The target was a DbpA-like RNA binding protein from Bacilli.

Target sequence: MQAPSEVDVGQGLDDFQRKINVGVELKKDRREQLNKQIMKLNFNGGKKKKFRAVDFVGTIAKLEGVTADDIGIITILDHATDVEILNGKGSLVLELMKNTTVKGKQLKVRRGNK

Starting binder sequence: MLTPKEMLDLLLKEFPNPEVQRIIRRAYREAIRDLKGKDDEKTLYIFFIWIRNNAKRELEILEEKEKNQ

Structure prediction before any mutation:
């Protein structure tokens, strides 16, 4: 019958994105982003343990020096999850995640292979 | 002050490609389900930023495949 919605659309999203991405200015040059230092990390938890992309993003983007713009493609497999870390921050995330839980579980993390 | 549903609707308008929309909707539903009992609004907003960035990447991948044929 009626759909009440009286929220200022757009402004809140832009403000939130700017605050989250304060340390990273992304250019619209997709070639530069593809060639920036990308490191794939492998976590020993996947679909069978009910891990989802939000669990990894929510944990990794809260690490010191890391934002959502530093996280690339996430591939959740049956027993593992691969996460691309962008902008040359792969070693930082690898080290920090050795002592950081995801969804309340400590996962083993290693640099993933091609 | 946007609700999660309002943010979803904005993303779907920004990305009319149906394959990208499917990716967005799936990520949204899984996050809402996963976070309901945790009261973690900050994580949801951060994840929304990631969803948008991921949607841009998926669209670029689809466009690159078309150019390389």
């Amino acid at each position: 019958m009626q759909a009440p919605s009286e929220v200022d659309v757009g402004q809140g999203l832009d403000d939130f994105q700017r605050k989250i991405n304060v340390g990273v200015e992304l250019k619209k040059d997709r070639r530069e982003q593809l060639n920036k230092q990308i490191m794939k990390l492998n976590f020993n938890g996947g679909k069978k343990k009910k891990f989802r992309a939000v669990d990894f993003v929510g944990t990794i983007a809260k690490l010191e020096g890391v934002t959502a713009d530093d996280i690339g493609i996430i591939t959740i497999l049956d027993h593992a999850t691969d996460v691309e870390i962008l902008n040359g921050k792969g070693s930082l995330v690898l080290e920090l995640m050795k002592n950081t839980t995801v969804k309340g579980k400590q996962l083993k993390v290693r640099r993933g292979n091609k | 002050m946007l609700t999660p549903k309002e943010m979803l609707d904005l993303l779907l308008k920004e990305f009319p490609n149906p394959e990208v929309q499917r990716i967005i909707r799936r990520a949204y539903r899984e996050a809402i389900r996963d976070l309901k009992g945790k009261d973690d609004e900050k994580t949801l907003y951060i994840f929304f930023i990631w969803i948008r960035n991921n949607a841009k990447r998926e669209l670029e991948i689809l466009e690159e495949k078309e150019k390389n044929q």

All structures and binding changes described here were predicted by computer, not observed in experiments.

The first mutant carried the binder swaps D34->Q/L35->W and came out far behind the starting design in the prediction. Binder D34 had formed a salt bridge with target K103, and L35 had grazed target V54. The mutant could not be placed reliably, so lost charge and added bulk were only possible causes.

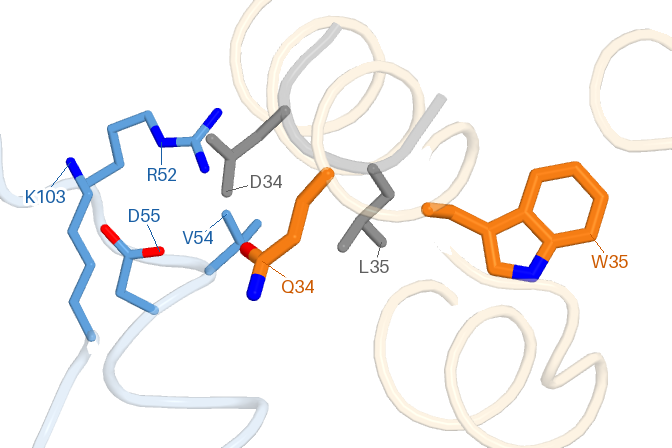
D34->Q/L35->W, with old side chains gray, new ones orange, and target R52, V54, D55 and K103 blue. Only one of the repeated predictions is pictured each time, with dashes for its possible hydrogen bonds; the discussion ignores those that don't recur across predictions.

With E6->Q/A31->V/I46->F, predicted affinity fell steeply. Binder I46 had rested against target K62, whereas the phenylalanine met target A61 and A68. The binder shifted, losing its L10 contact with target V9 and its E30 contact with target R52. The larger ring may have forced that move, though it was not tested alone.

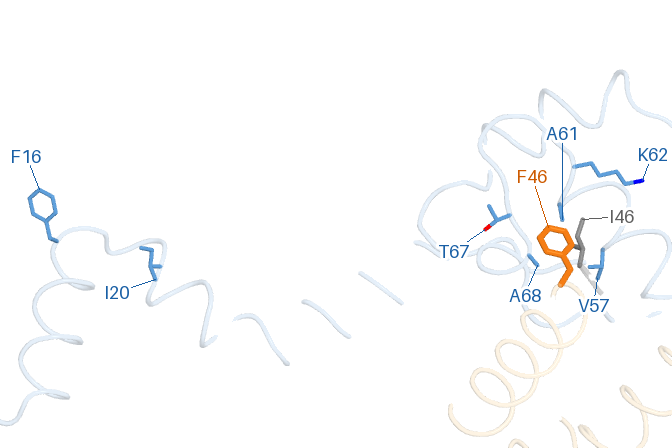
I46->F with target V57, A61, K62 and A68.

L2->V/L35->F/R57->E also landed far behind in the prediction. Binder L2 had touched target V9, and R57 target G72, but no dependable complex emerged for the mutant. Reversing the charge near acidic target E84 was one plausible liability.

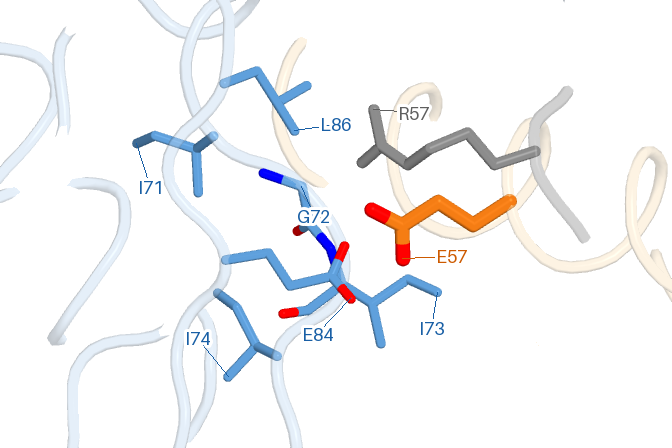
R57->E, overlaid on the earlier pose, with target G72, I73 and E84.

Predicted affinity rose sharply with K42->E/N54->T, and this mutant became the incumbent, the base for subsequent swaps. Neither original residue had a lasting target contact; E42 still had none, and T54 only brushed target G72 and I73. The gain may have come from a repositioning that let binder N53 hydrogen-bond to the backbone of target A68 and D69 and brought binder I49 against that same D69.

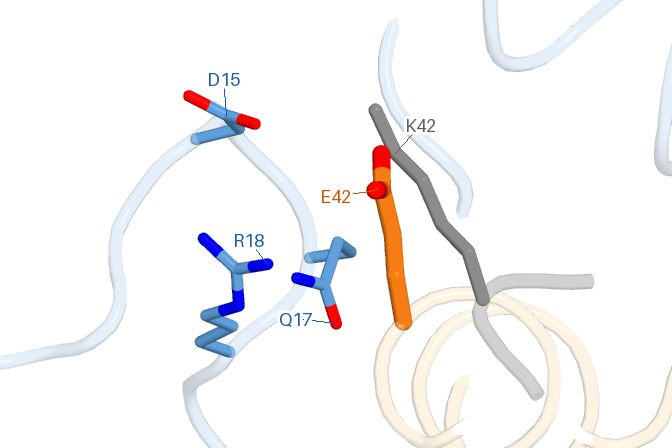
K42->E with target D15, Q17 and R18, the old binder overlaid on the new pose.

F47->N/W50->F/T54->V/K56->F came out far behind the incumbent in the prediction, with no trustworthy bound arrangement. Binder F47 and W50 had together covered target A53, V54, V57, I71 and I74, and W50 had hydrogen-bonded to the backbone of target G72. Phenylalanine cannot donate that bond and asparagine suits a greasy patch poorly, so either could have contributed.

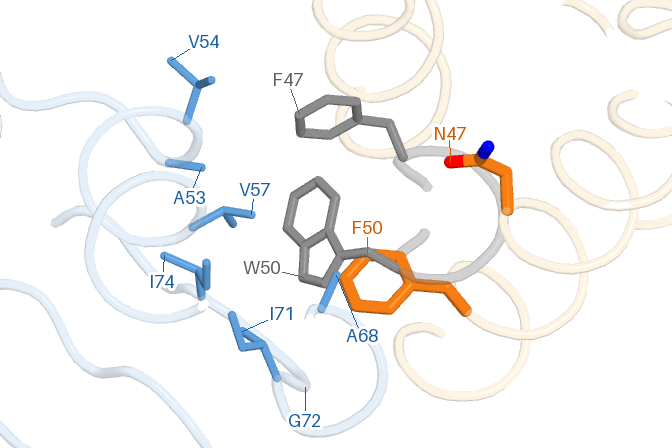
W50->F/F47->N with target A53, V54, V57, I71, G72 and I74.

I49->M/N53->Q left predicted affinity about level, and the incumbent stayed. Methionine touched target A68 and D69 more lightly than isoleucine had. Glutamine kept the backbone hydrogen bond to target D69 but lost those to A68 and I71. The contacts did not explain why this cost so little.

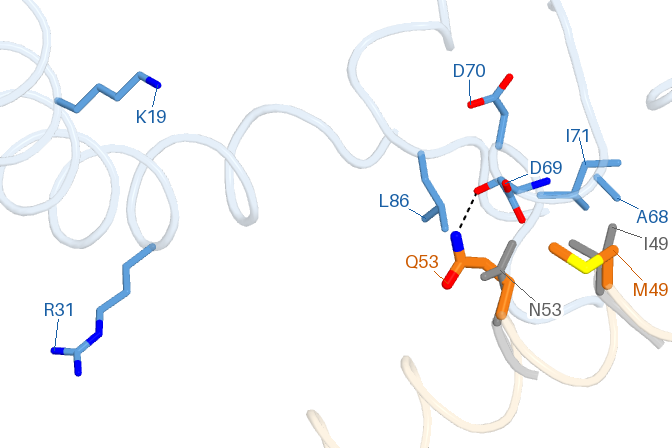
N53->Q/I49->M with target A68, D69, I71 and L86.

The mutant V20->I/A31->S/D39->P/E58->K came out ahead in the prediction and took over as incumbent. Binder positions 20 and 39 stayed off the target, 31 still skimmed target V54, and 58 still leaned on target I73. As the pose adjusted, binder I46 reached target A68, while binder D34 lost a salt bridge to target R52. No single swap could be credited.

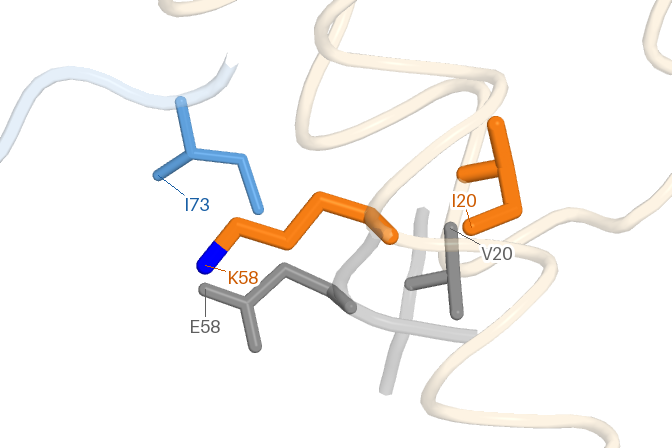
E58->K/V20->I with target I73.

A large fall in predicted affinity followed S31->R/L59->I/E60->F. Binder R31 gained a hydrogen bond to the backbone of target I74, and F60 settled against target R31 and N35, which E60 had only grazed. However, binder F47 lost target V57. The added contacts may have come at the expense of the existing fit.

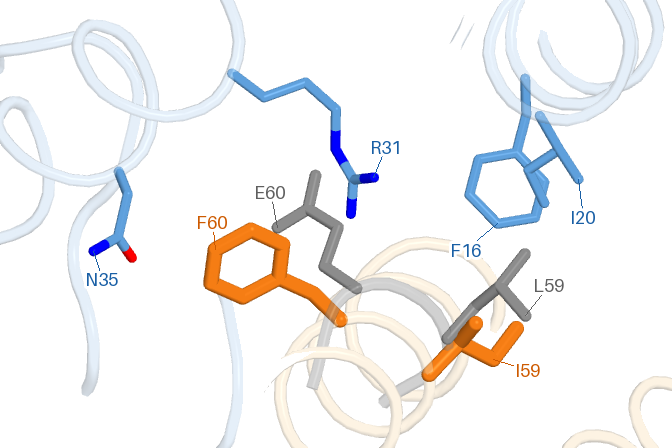
E60->F/L59->I with target R31 and N35, the old binder overlaid on the new pose.

L11->A/D34->N/K56->F/L59->A finished far behind in the prediction. Binder N34 kept the aspartate's contact with target V54 but not with target R52, and F56 found target L34. In the shifted complex, binder L35 left target V54. Trimming leucines that had no regular target contact might also have loosened the binder's own fold.

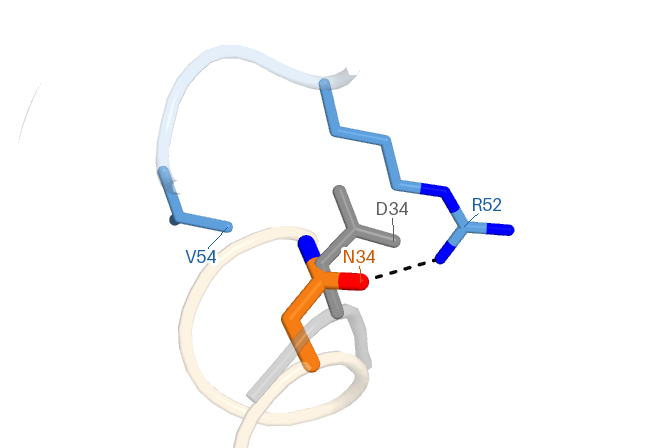
D34->N with target R52 and V54, the old binder overlaid on the new pose.

For L35->V/F47->I/I49->R/N53->K, predicted affinity fell heavily, and the mutant had no reliable placement. Binder L35 and F47 had covered target V54, while I49 and N53 had fitted against target A68 and D69. Long, charged side chains probably struggled to reproduce that close fit, despite the nearby acid.

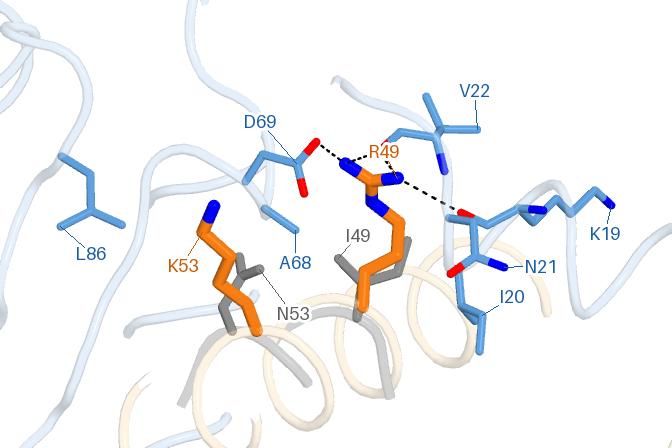
N53->K/I49->R with target K19, A68, D69 and L86.

The prediction put L2->H/M7->L/T54->K/R57->H far behind. Binder R57 had lain across target I38, I73 and L86 and formed a salt bridge with target E84; the shorter, mostly neutral histidine kept none of this. Binder position 2 also lost target L13. Removing the arginine was a likely, though unisolated, cause.

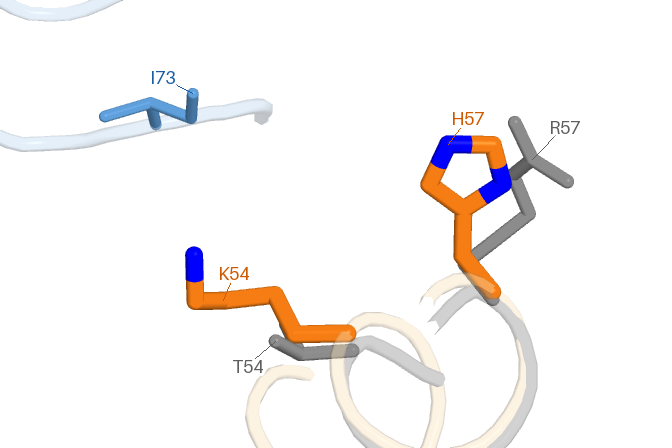
R57->H/T54->K with target I73, the old binder overlaid on the new pose.

K56->R/K58->S/E64->A roughly tied with the incumbent in the prediction and was not kept. Binder R56 approached the like charge of target R31, S58 retained only a light touch on target I73, and position 64 stayed clear. The packing of binder K58 thus seemed dispensable.

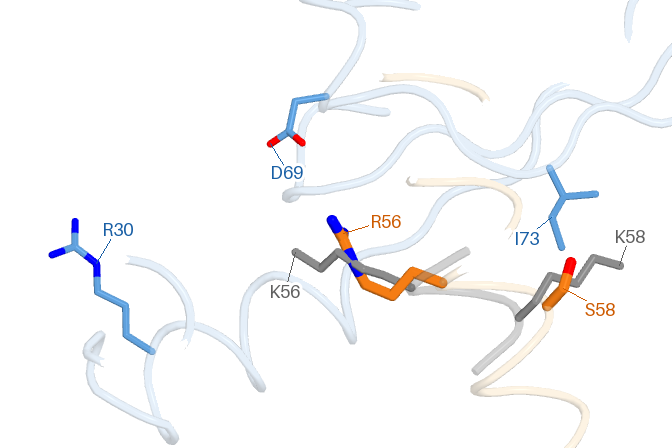
K56->R/K58->S with target R30, D69 and I73.

With M1->H/F47->V/K58->S, predicted affinity rose, giving a new incumbent. Binder H1 grazed target V9, V47 held target V54 but gave up V57, and S58 eased off target I73. These mostly lighter contacts did not account for the gain, but they suggested that binder position 47 needed no aromatic ring.

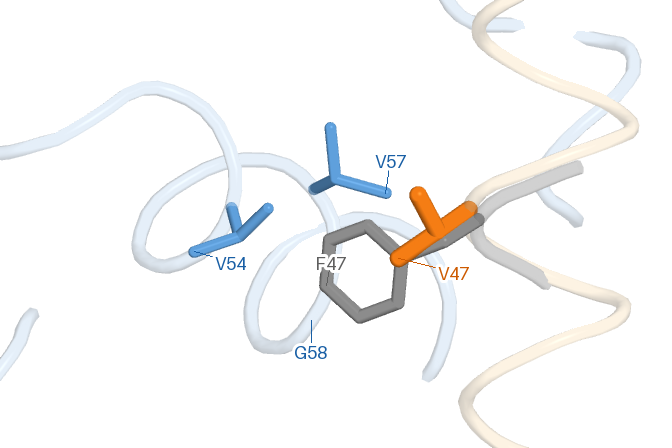
F47->V with target V54, V57 and G58.

Predicted affinity hardly moved with E41->I/R52->E, which was set aside. Binder I41 gained contact with target L13. Binder R52 had touched target I20 and hydrogen-bonded to the backbone of target K19, whereas glutamate simply rested against that lysine. Gains and losses may have cancelled.

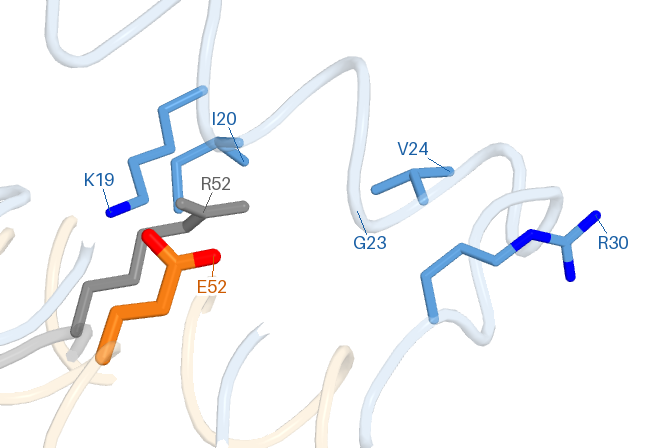
R52->E with target K19, I20, G23, V24 and R30.

Y45->M/S58->A drew level in the prediction, leaving the incumbent in place. Neither tyrosine nor methionine at binder position 45 engaged the target consistently, and alanine skimmed target I73 as serine had, consistent with both positions being peripheral.

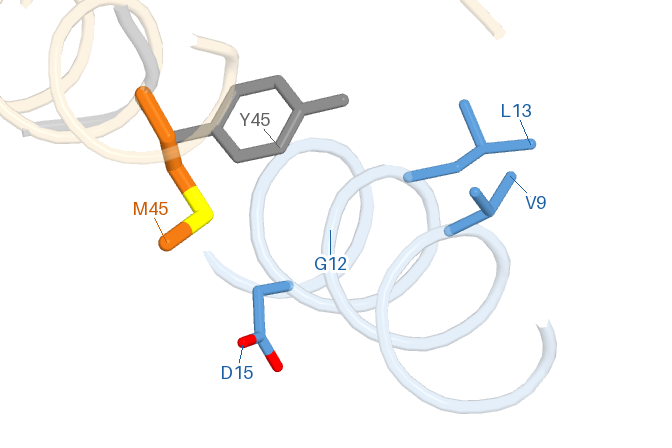
Y45->M with target V9, G12, L13 and D15.

Under E41->L/E42->A/I49->K/R57->Q, predicted affinity fell a long way, and no convincing complex was found. Binder I49 had nestled among target F16, K19, A68 and D69, where lysine would presumably bury a charge. Glutamine at 57 also could not preserve the salt bridge to target E84.

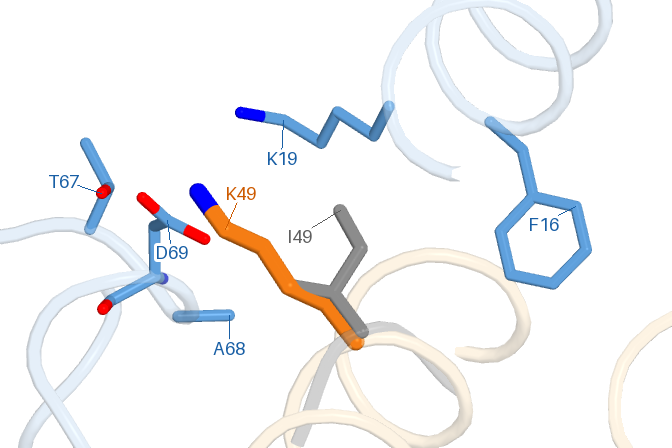
I49->K, overlaid on the earlier pose, with target F16, K19, A68 and D69.

L2->T/E41->D made little difference to predicted affinity and was not adopted. The smaller threonine kept the leucine's contact with target L13 but lost F16, while binder D41 picked up target V9.

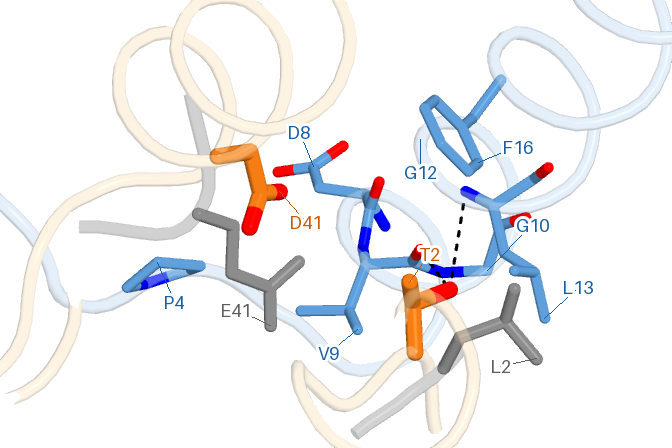
L2->T/E41->D with target V9, L13 and F16.

H1->S/A27->L/I32->M/T54->H came out about even in the prediction, so the incumbent held. Binder H54 sat more fully against target I73 than threonine had, binder L2 lost target L13, and the other swapped residues made no lasting target contact.

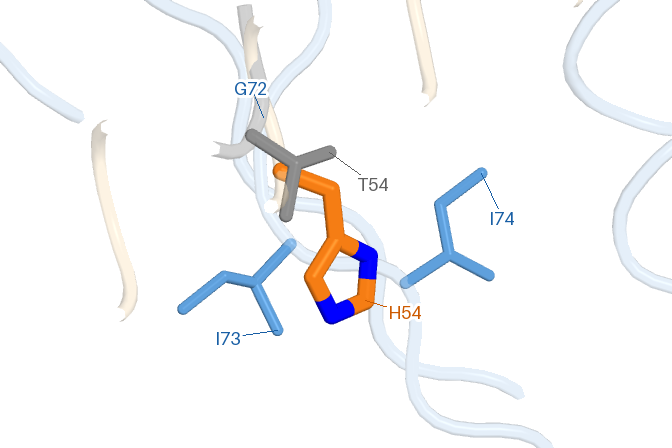
T54->H with target G72, I73 and I74.

Predicted affinity held steady with L2->T/E63->M, which was not carried forward. Threonine again kept target L13 without F16, and methionine lost the glutamate's faint contact with target R31. Neither lost contact appeared important.

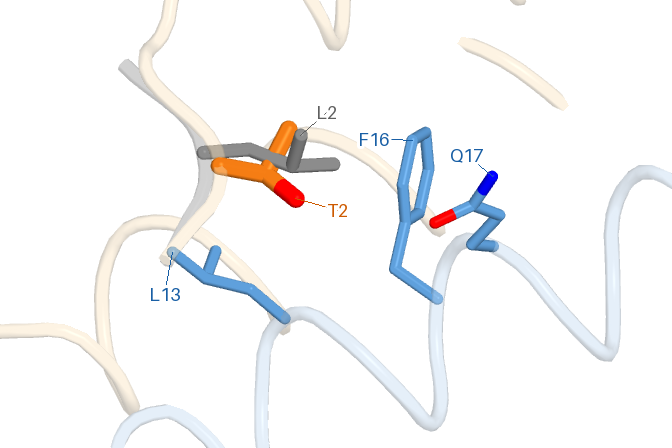
L2->T with target L13, F16 and Q17.

The best design overall was the incumbent established by M1->H/F47->V/K58->S. Relative to the start it carried M1->H/V20->I/A31->S/D39->P/K42->E/F47->V/N54->T/E58->S, and it came out far ahead in the prediction, with a confidently modelled interface.

Final binder sequence: HLTPKEMLDLLLKEFPNPEIQRIIRRAYRESIRDLKGKPDEETLYIVFIWIRNTAKRSLEILEEKEKNQ

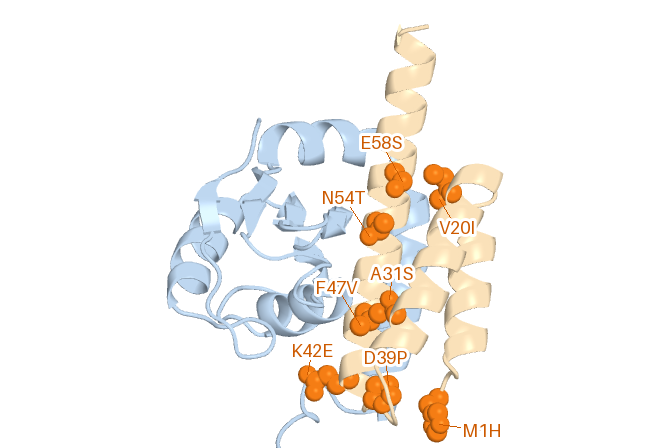
The final complex, with the target pale blue, the binder pale orange, and side chains that differ from the start as orange spheres.

The predictions favored an interface carried by the binder's third helix. Tryptophan at 50 covered target A53, V57, I71 and I74 while bonding to the backbone of G72. Asparagine at 53 bonded to the target backbone at A68, D69 and I71, with glutamine tolerated. Arginine at 57 combined packing against target I38, I73 and L86 with a salt bridge to E84. Around these, moderate hydrophobic side chains suited the binder: isoleucine at 46, valine at 47, and isoleucine or methionine at 49. Binder M7, L10, L11 and F48 surrounded target F16, while binder D34 and L35 met target R52 and V54.

The predictions disfavored mutants that put a positive charge at binder position 49 or 53, enlarged I46, or replaced D34, L35, W50 or R57, although each warning rested on swaps made in combination. They favored keeping W50, N53 and R57 intact and adjusting the surrounding positions, even where that added no direct contact.